# A nanobody against a helical phage protein

A phenylalanine sits in the middle of our site, on a helical surface with a methionine and tyrosines nearby and charged residues around the edges. It belongs to our target, a phage protein from Vibrionaceae, and our binder is a nanobody. Every structure and outcome here is computed rather than measured.

The target sequence: MSEIIEQIEWLKRQFSSEAKKVRTNARERINYTYYKRVIENTKRKHPNDPLLDGLDVLLFEFYMLAEEYNG

The starting nanobody: QVQLQESGGGLVQAGGSLRLSCAASGRTISNYMMGWFRQAPGKEREFVAAILASSGNAYDADSVKGRFAISRDNAKNTVYLQMNSLKPEDTAVYYCAANRDYRDSGSDRVEAYWGQGTQVTVSS

Predicted complex (target, then binder):
Amino acid sequence: MSEIIEQIEWLKRQFSSEAKKVRTNARERINYTYYKRVIENTKRKHPNDPLLDGLDVLLFEFYMLAEEYNG
Amino acid sequence: QVQLQESGGGLVQAGGSLRLSCAASGRTISNYMMGWFRQAPGKEREFVAAILASSGNAYDADSVKGRFAISRDNAKNTVYLQMNSLKPEDTAVYYCAANRDYRDSGSDRVEAYWGQGTQVTVSS
Repeated sequence: MSEIIEQIEWLKRQFSSEAKKVRTNARERINYTYYKRVIENTKRKHPNDPLLDGLDVLLFEFYMLAEEYNG
Repeated sequence: QVQLQESGGGLVQAGGSLRLSCAASGRTISNYMMGWFRQAPGKEREFVAAILASSGNAYDADSVKGRFAISRDNAKNTVYLQMNSLKPEDTAVYYCAANRDYRDSGSDRVEAYWGQGTQVTVSS
């Protein structure tokens, strides 16, 4: 399994956990910068992998659904 | 600041087609990740499709793959969602969404915007 597929699955698990926290506790905040850094590091290691766009889409979905609910 | 306005929703028969538009104002959207989400009554809002700022590549949720297509016209500052082979389960309010990549901004600010939504109703 490619490292990027493993990263996508790890991110899905983290985002599910983060979404639950944000929805149940209005003071929880997501460290968006941390997740962007993780994704950028993965892109540097695998600069031409066609799955790289999937990381950006996942972060977009997560961010728009989780963080925007708490403003 | 970006304002997003959806249009093109309405009532359509199953198997039909509809094209949604999301007009942006305030700033150009060429550097924004743009997408569509939808929310059916009694359900959580869910991802439908996105178009990347960097590559211009489009990605669709599995539930709409092969039926919906997102596109962008930077000259008109507008994003579209072409919806084909519509099913009653596609009935929802559809929201346009935009997020800017903060890699150049020092990371503390988040630019995220939602439109007001447009109703799509698919009759059987």

Numbering runs sequentially along each chain, without an antibody scheme. That phenylalanine is the target's F60, and the binder surrounds it with M33 from CDR1, A50 from CDR2, N99 from CDR3, and framework residues F37 and F47. CDR2 also reaches the target's D53, and CDR3 its K36.

Each candidate adds mutations, always in the binder, to the running best, which for now is the starting design.

## CDR3 and the target's F60 and K36

We begin with A98M/N99I/R103D/A112W. The binder's A98 grazes the target's F60 and M64, N99 rests on F60, R103 lies against the like-charged K36, and A112 meets Y63 and M64. According to the prediction, the set makes the binder no better or worse at holding the target, so we leave it. I99 adds the target's Y32, Y63 and M64, and W112 adds E67, while D103 loses contact. Gains and losses may cancel.

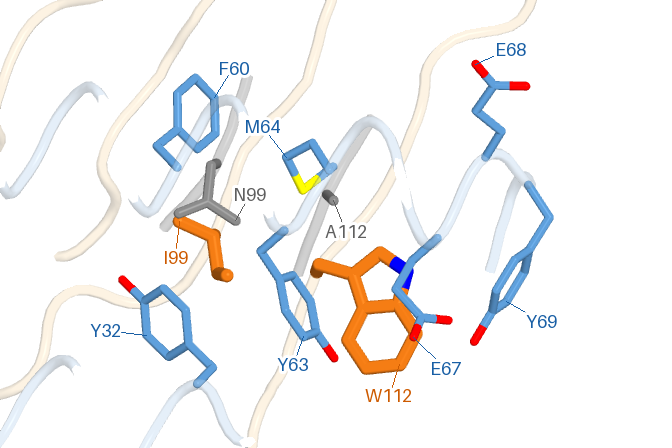
A112W and N99I near the target's Y32, F60, Y63 and M64, with old side chains gray, new ones orange and target residues blue. Dashes in these pictures mark polar contacts in a single prediction; some don't hold up in repeat predictions, and the text doesn't count them.

In D101N/Y102F, the aspartate starts with a salt bridge to the target's K36, which the tyrosine only brushes. This variant, set against the running best, is predicted to be an equivalent binder, and is not kept. N101 still touches K36, and F102 has no lasting contact. A new salt bridge from the binder's R45 to the target's E68 may offset the lost one.

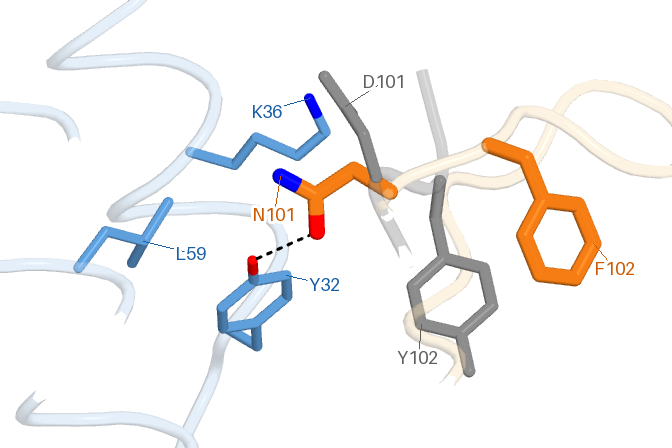
D101N and Y102F beside the target's Y32, K36 and L59.

N99D/Y113F changes the asparagine on the target's F60 and a tyrosine just within reach of its M64. Predicted binding resembles that of the running best, which stays. D99 adds the target's Y63, but a carboxylate probably gains little among aromatic rings. F113 remains peripheral.

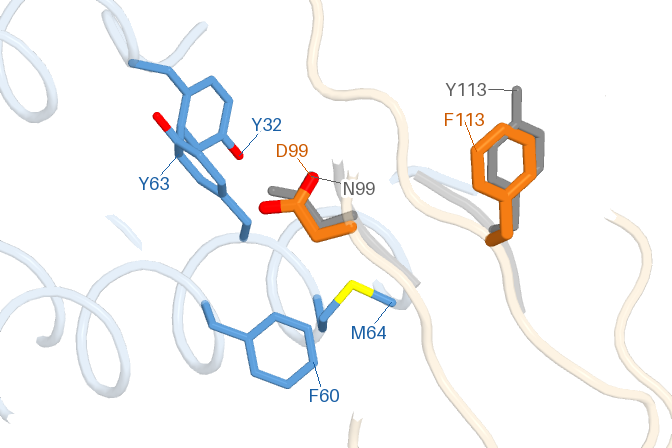
N99D and Y113F with the target's Y32, F60, Y63 and M64.

A97I/V110I enlarges an alanine grazing the target's F60 and M64 and a valine against its Y63. The computed outcome, compared with the running best, is a large loss, and we discard the pair. The variant cannot be placed reliably on the target, so we have no contacts to interpret. Crowding is possible, but unproven.

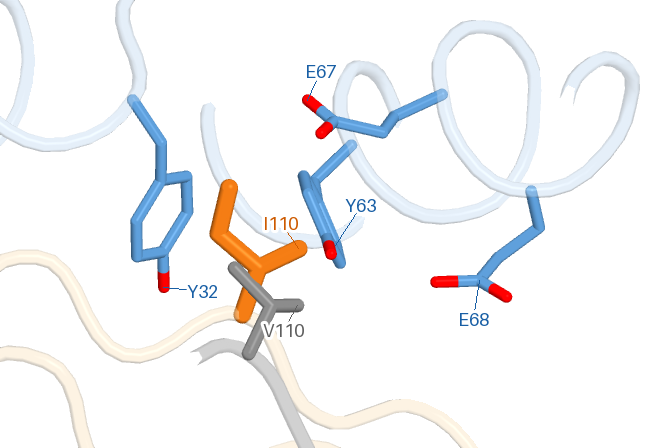
V110I, laid onto the earlier design's pose, near the target's Y32, Y63, E67 and E68.

Now S55R/R103W. The serine, in CDR2, hydrogen-bonds to the target's D53, and the arginine sits by its K36. Judged against the running best, the modelled hold is firmer, and this becomes our new running best. R55 forms a salt bridge with D53, W103 lies across the target's K36, R37 and E40, and the binder's R45 pairs with the target's E68. Tryptophan plausibly suits this patch because it removes a repulsion and covers the hydrocarbon stems of long charged side chains, though either mutation could be responsible.

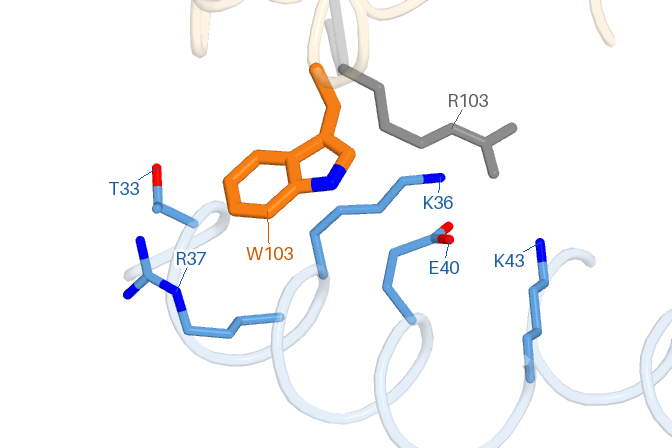
R103W beside the target's K36, R37 and E40.

M34T/N99L replaces a methionine that skims the target's F60 and the asparagine, which now touches F60 and M64. According to the prediction, the pair makes the binder better at holding the target, and both mutations go forward. T34 remains marginal, while L99 nestles among the target's Y32, F60, Y63 and M64. A nonpolar side chain in that nonpolar hollow is the likely explanation, although leucine is not tested alone.

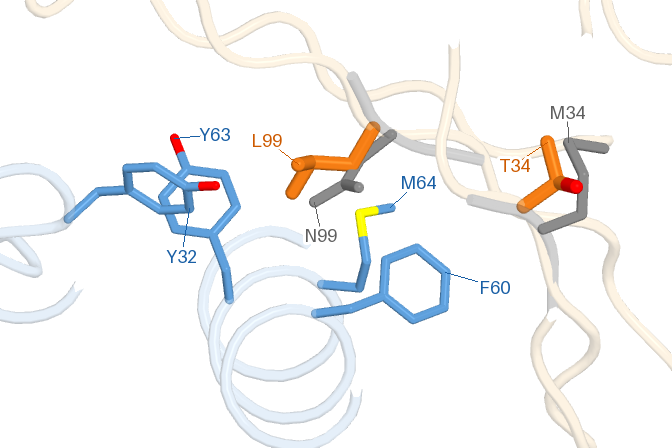
N99L and M34T with the target's Y32, F60, Y63 and M64.

## Both flanks: the target's D53 and Y32

Consider L52Y/R55N/A98F/D101L. The binder's L52 and R55 engage the target's D53, A98 grazes F60 and M64, and D101 now hydrogen-bonds to Y32 as well as pairing with K36. The variant is predicted to be a much weaker binder than the running best, and is dropped. Y52 gains hydrogen bonds to the target's K43 and D56, but N55 and L101 give up salt bridges, and the binder's L99 and V110 both leave the target's Y32. That loosening of CDR3 may outweigh the new bonds.

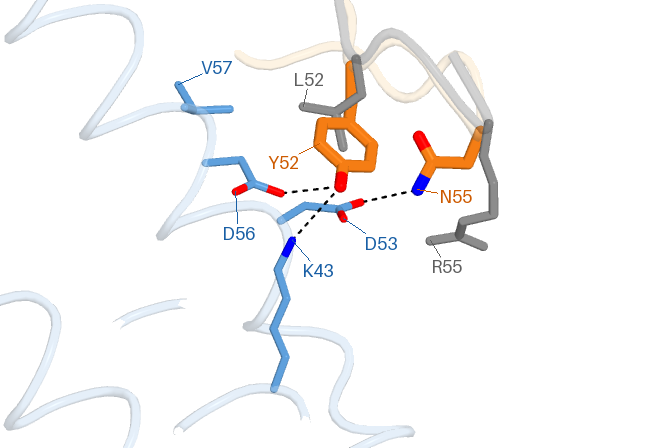
L52Y and R55N near the target's K43, D53, D56 and V57.

R55F/A97G/L99F/D101S alters the partners of the target's D53, M64, aromatic hollow and K36, respectively. Computed binding trails far behind the running best, so we keep none of it. F55 and G97 make no steady contact, and S101 hardly reaches the target. F99 trades the target's Y32 and M64 for L59, suggesting that the ring fits differently from leucine, though the losses are too widespread to blame on it alone.

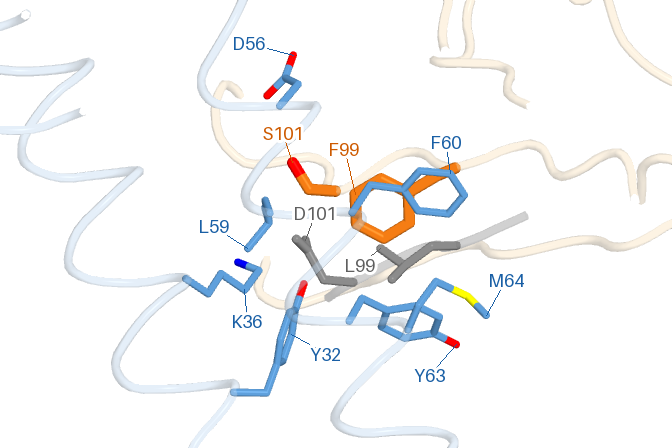
L99F and D101S among the target's Y32, K36, L59, F60, Y63 and M64.

D101F/A112G removes the aspartate bonded to the target's Y32 and K36 and the methyl against its Y63 and M64. The predicted outcome is a wash, and the running best stands. G112 keeps only a faint contact, but F101 spreads over the target's Y32, T33, K36 and L59. Broad packing can apparently stand in for the polar bonds here.

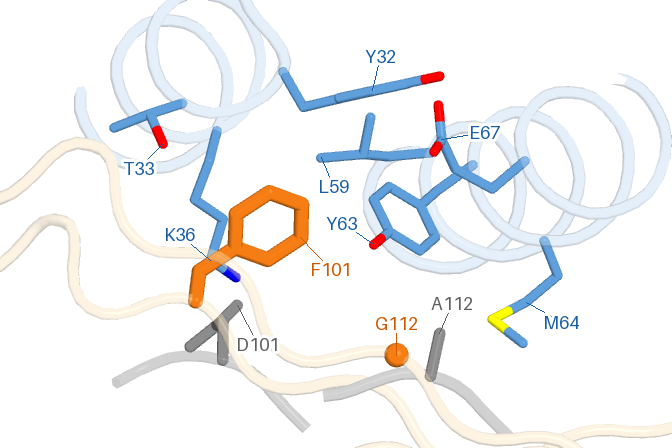
D101F and A112G with the target's Y32, T33, K36, L59, Y63 and M64.

Next is M33V/L52K/A97L/D101L. The binder's M33 touches the target's D56 and F60, L52 its D53, A97 its M64, and D101 its Y32 and K36. Judged against the running best, the predicted hold is far looser, and the set is rejected. No trustworthy arrangement emerges, leaving the cause uncertain. It shares a bulkier residue 97 with the other candidate that could not be placed, which hints at limited room there.

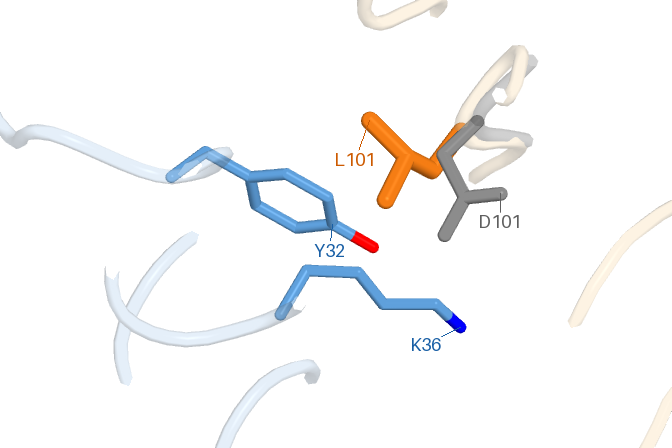
D101L, laid onto the earlier design's pose, beside the target's Y32 and K36.

## CDR1 and CDR2 along the target's D53 to F60

M33D/A50V/L52I/R55S changes the methionine on the target's D56 and F60, the alanine on F60, and the leucine and arginine at D53. According to the prediction, the binder becomes better at holding the target, and we adopt all four. V50 adds the target's V57, and I52 spans D53, D56 and V57. D33 retains only F60, and the restored S55 hydrogen-bonds to D53. Fuller nonpolar cover of V57 may explain the gain, and the arginine's salt bridge appears dispensable.

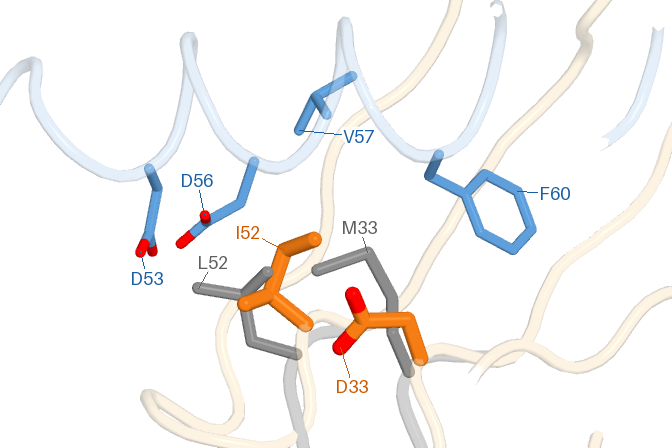
L52I and M33D with the target's D53, D56, V57 and F60.

I52L/Y113F revisits the isoleucine on the target's D53, D56 and V57 and the tyrosine at the fringe of its M64. The variant is computed to be an equivalent binder to the running best, which we retain. Both new residues keep the old contacts, so isoleucine's particular shape is probably not what drives the previous gain.

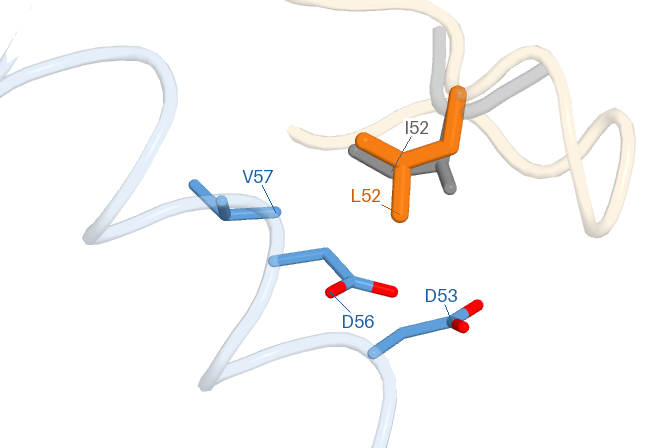
I52L against the target's D53, D56 and V57.

With D33I/I52L/D101M/W103R, we change the partners of the target's F60, its D53 to V57 stretch, its Y32 and K36, and its K36, R37 and E40, in that order. Predicted binding trails the running best, and we move on without them. I33 keeps F60 and L52 loses V57. M101 packs without polar bonds, while R103 puts a positive charge near the target's R37. That repulsion, with the tryptophan's cover gone, is a plausible contributor.

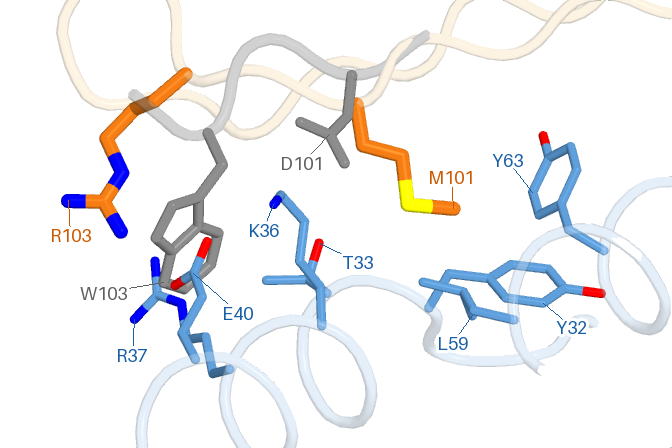
D101M and W103R near the target's Y32, K36, R37, E40, L59 and Y63.

In V50D/S54Q/Y59E/Y113M, the valine starts on the target's V57 and F60, and Y59 covers V57 and hydrogen-bonds to D53. The binder's S54 and Y113 just reach the target's D56 and M64, respectively. The modelled outcome against the running best is a large loss, so the set is discarded. The binder shifts, D50 loses V57, and E59 approaches the like-charged D56. New carboxylates probably suit this acidic and nonpolar stretch poorly.

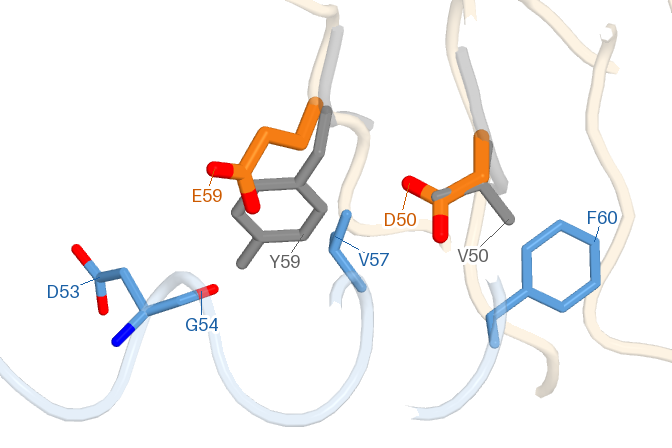
Y59E and V50D near the target's D53, V57 and F60, with the old binder laid onto the new pose.

## The aromatic hollow and its surroundings

A98S/L99I changes an alanine grazing the target's M64 and the leucine among its Y32, F60, Y63 and M64. Judged against the running best, the computed hold is far looser, and neither mutation stays. Both keep the same neighbors, so their own contacts do not explain it. Elsewhere, the binder's D101 loses its hydrogen bond to the target's Y32, and I52 leaves the target's D53.

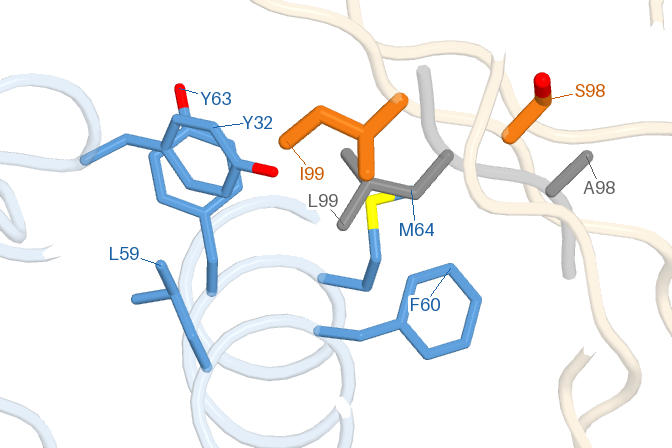
L99I and A98S with the target's Y32, L59, F60, Y63 and M64.

S54D/L99I pairs that same replacement in the hollow with a change to the serine skimming the target's D56. According to the prediction, the binder becomes much worse at holding the target, and this is also set aside. D54 lies near the target's like-charged E40, and the same contacts of the binder's D101 and I52 disappear. Isoleucine branches close to the backbone and may nudge the loop. It is the common suspect, though never isolated, and it appeared without a net penalty when replacing asparagine in our first candidate.

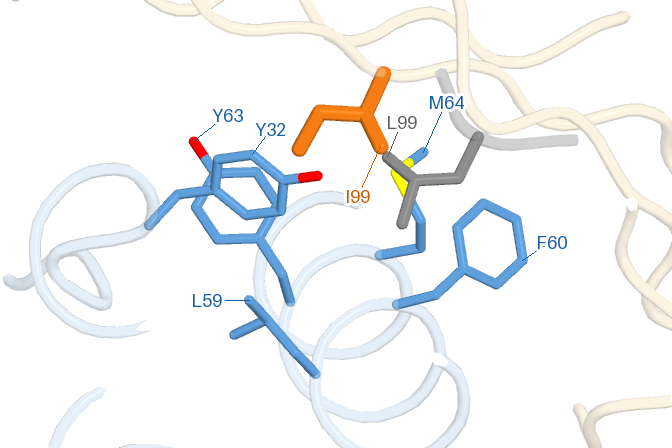
L99I among the target's Y32, L59, F60, Y63 and M64.

D33N/L99M takes the charge from a residue on the target's F60 and replaces the leucine in the hollow. The variant is predicted to be a weaker binder than the running best, which stays. N33 keeps F60 and M99 adds the target's L59. However, the binder's D101 pulls away from the target's Y32 and comes near its like-charged D56, which may cost more than the added packing returns.

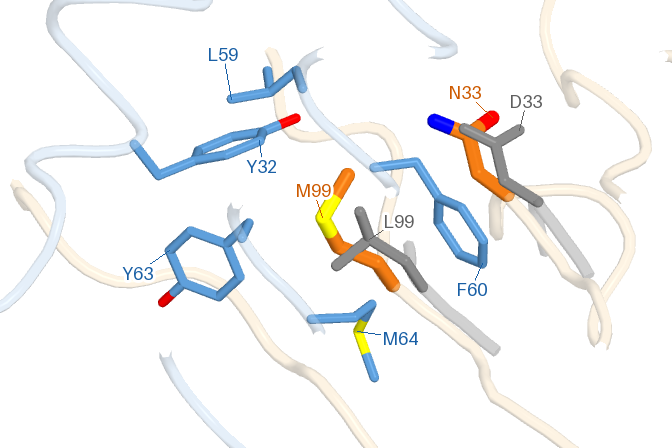
L99M and D33N with the target's Y32, L59, F60, Y63 and M64.

S54V/S55G replaces a serine brushing the target's D56 and another hydrogen-bonded to its D53. Modelled binding resembles that of the running best, and we leave the pair out. Neither new residue holds a contact, suggesting that this tip of CDR2 contributes little.

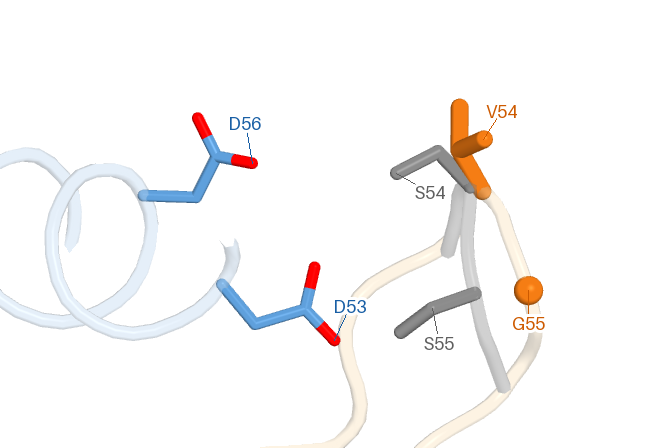
S55G and S54V beside the target's D53 and D56.

N57R/L99Q/D101F/W103P changes an asparagine hydrogen-bonded to the target's D53, the leucine in the hollow, the aspartate at its Y32 and K36, and the tryptophan over K36, R37 and E40. The predicted outcome against the running best is a loss, so nothing carries forward. R57 gains a salt bridge to D53 and touches the target's P50, but Q99 and F101 both miss Y32, and P103 loses contact. The new ion pair apparently cannot repay the lost CDR3 packing.

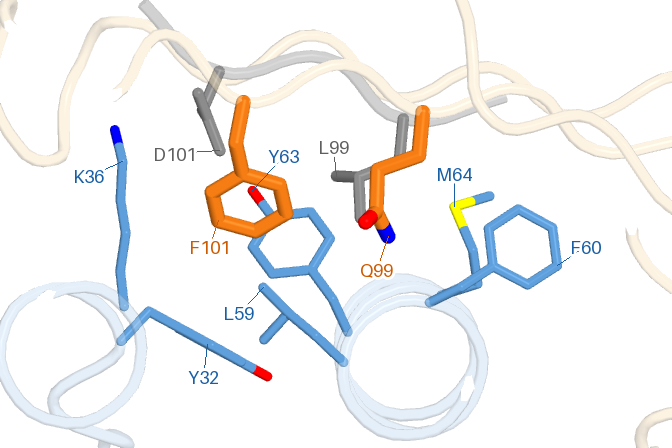
L99Q and D101F near the target's Y32, K36, L59, F60, Y63 and M64.

## What this target wants

The best design overall carries M33D/M34T/A50V/L52I/N99L/R103W. It is predicted to bind far better than the start, with a confidently modelled interface.

Its sequence: QVQLQESGGGLVQAGGSLRLSCAASGRTISNYDTGWFRQAPGKEREFVAVIIASSGNAYDADSVKGRFAISRDNAKNTVYLQMNSLKPEDTAVYYCAALRDYWDSGSDRVEAYWGQGTQVTVSS

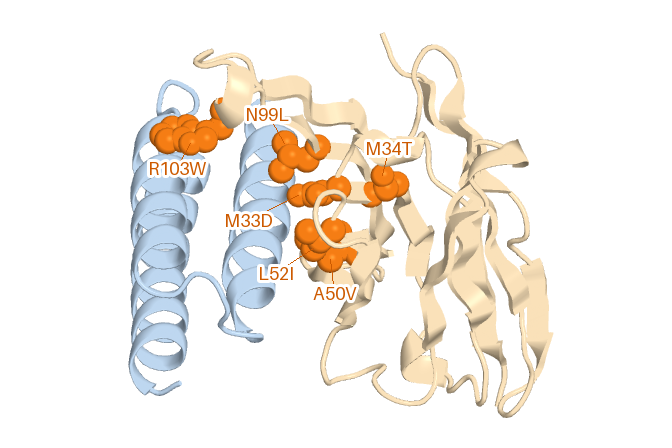
The whole final complex, with the target pale blue, the binder pale orange and side chains that differ from the start as orange spheres.

The predictions favor nonpolar cover for the target's V57, F60, Y63 and M64. The binder's framework residues F37, F47 and W114, never varied here, supply part of it. Leucine is favored at binder position 99, with valine at 50 and isoleucine or leucine at 52.

At the edges, they favor tryptophan at binder position 103, over the target's K36, R37 and E40. Aspartate at 101 bonds to the target's Y32 and K36, though phenylalanine can be tolerated. The binder's N57 and Y59 provide hydrogen bonds to the target's D53, while its 54 and 55 accept small neutral residues.

The predictions disfavor replacing the binder's A97 or L99, returning arginine to 103, and adding acids at 50, 54 or 59. Because these mutations all come in groups, treat each preference as an inference, and check what a new contact displaces elsewhere.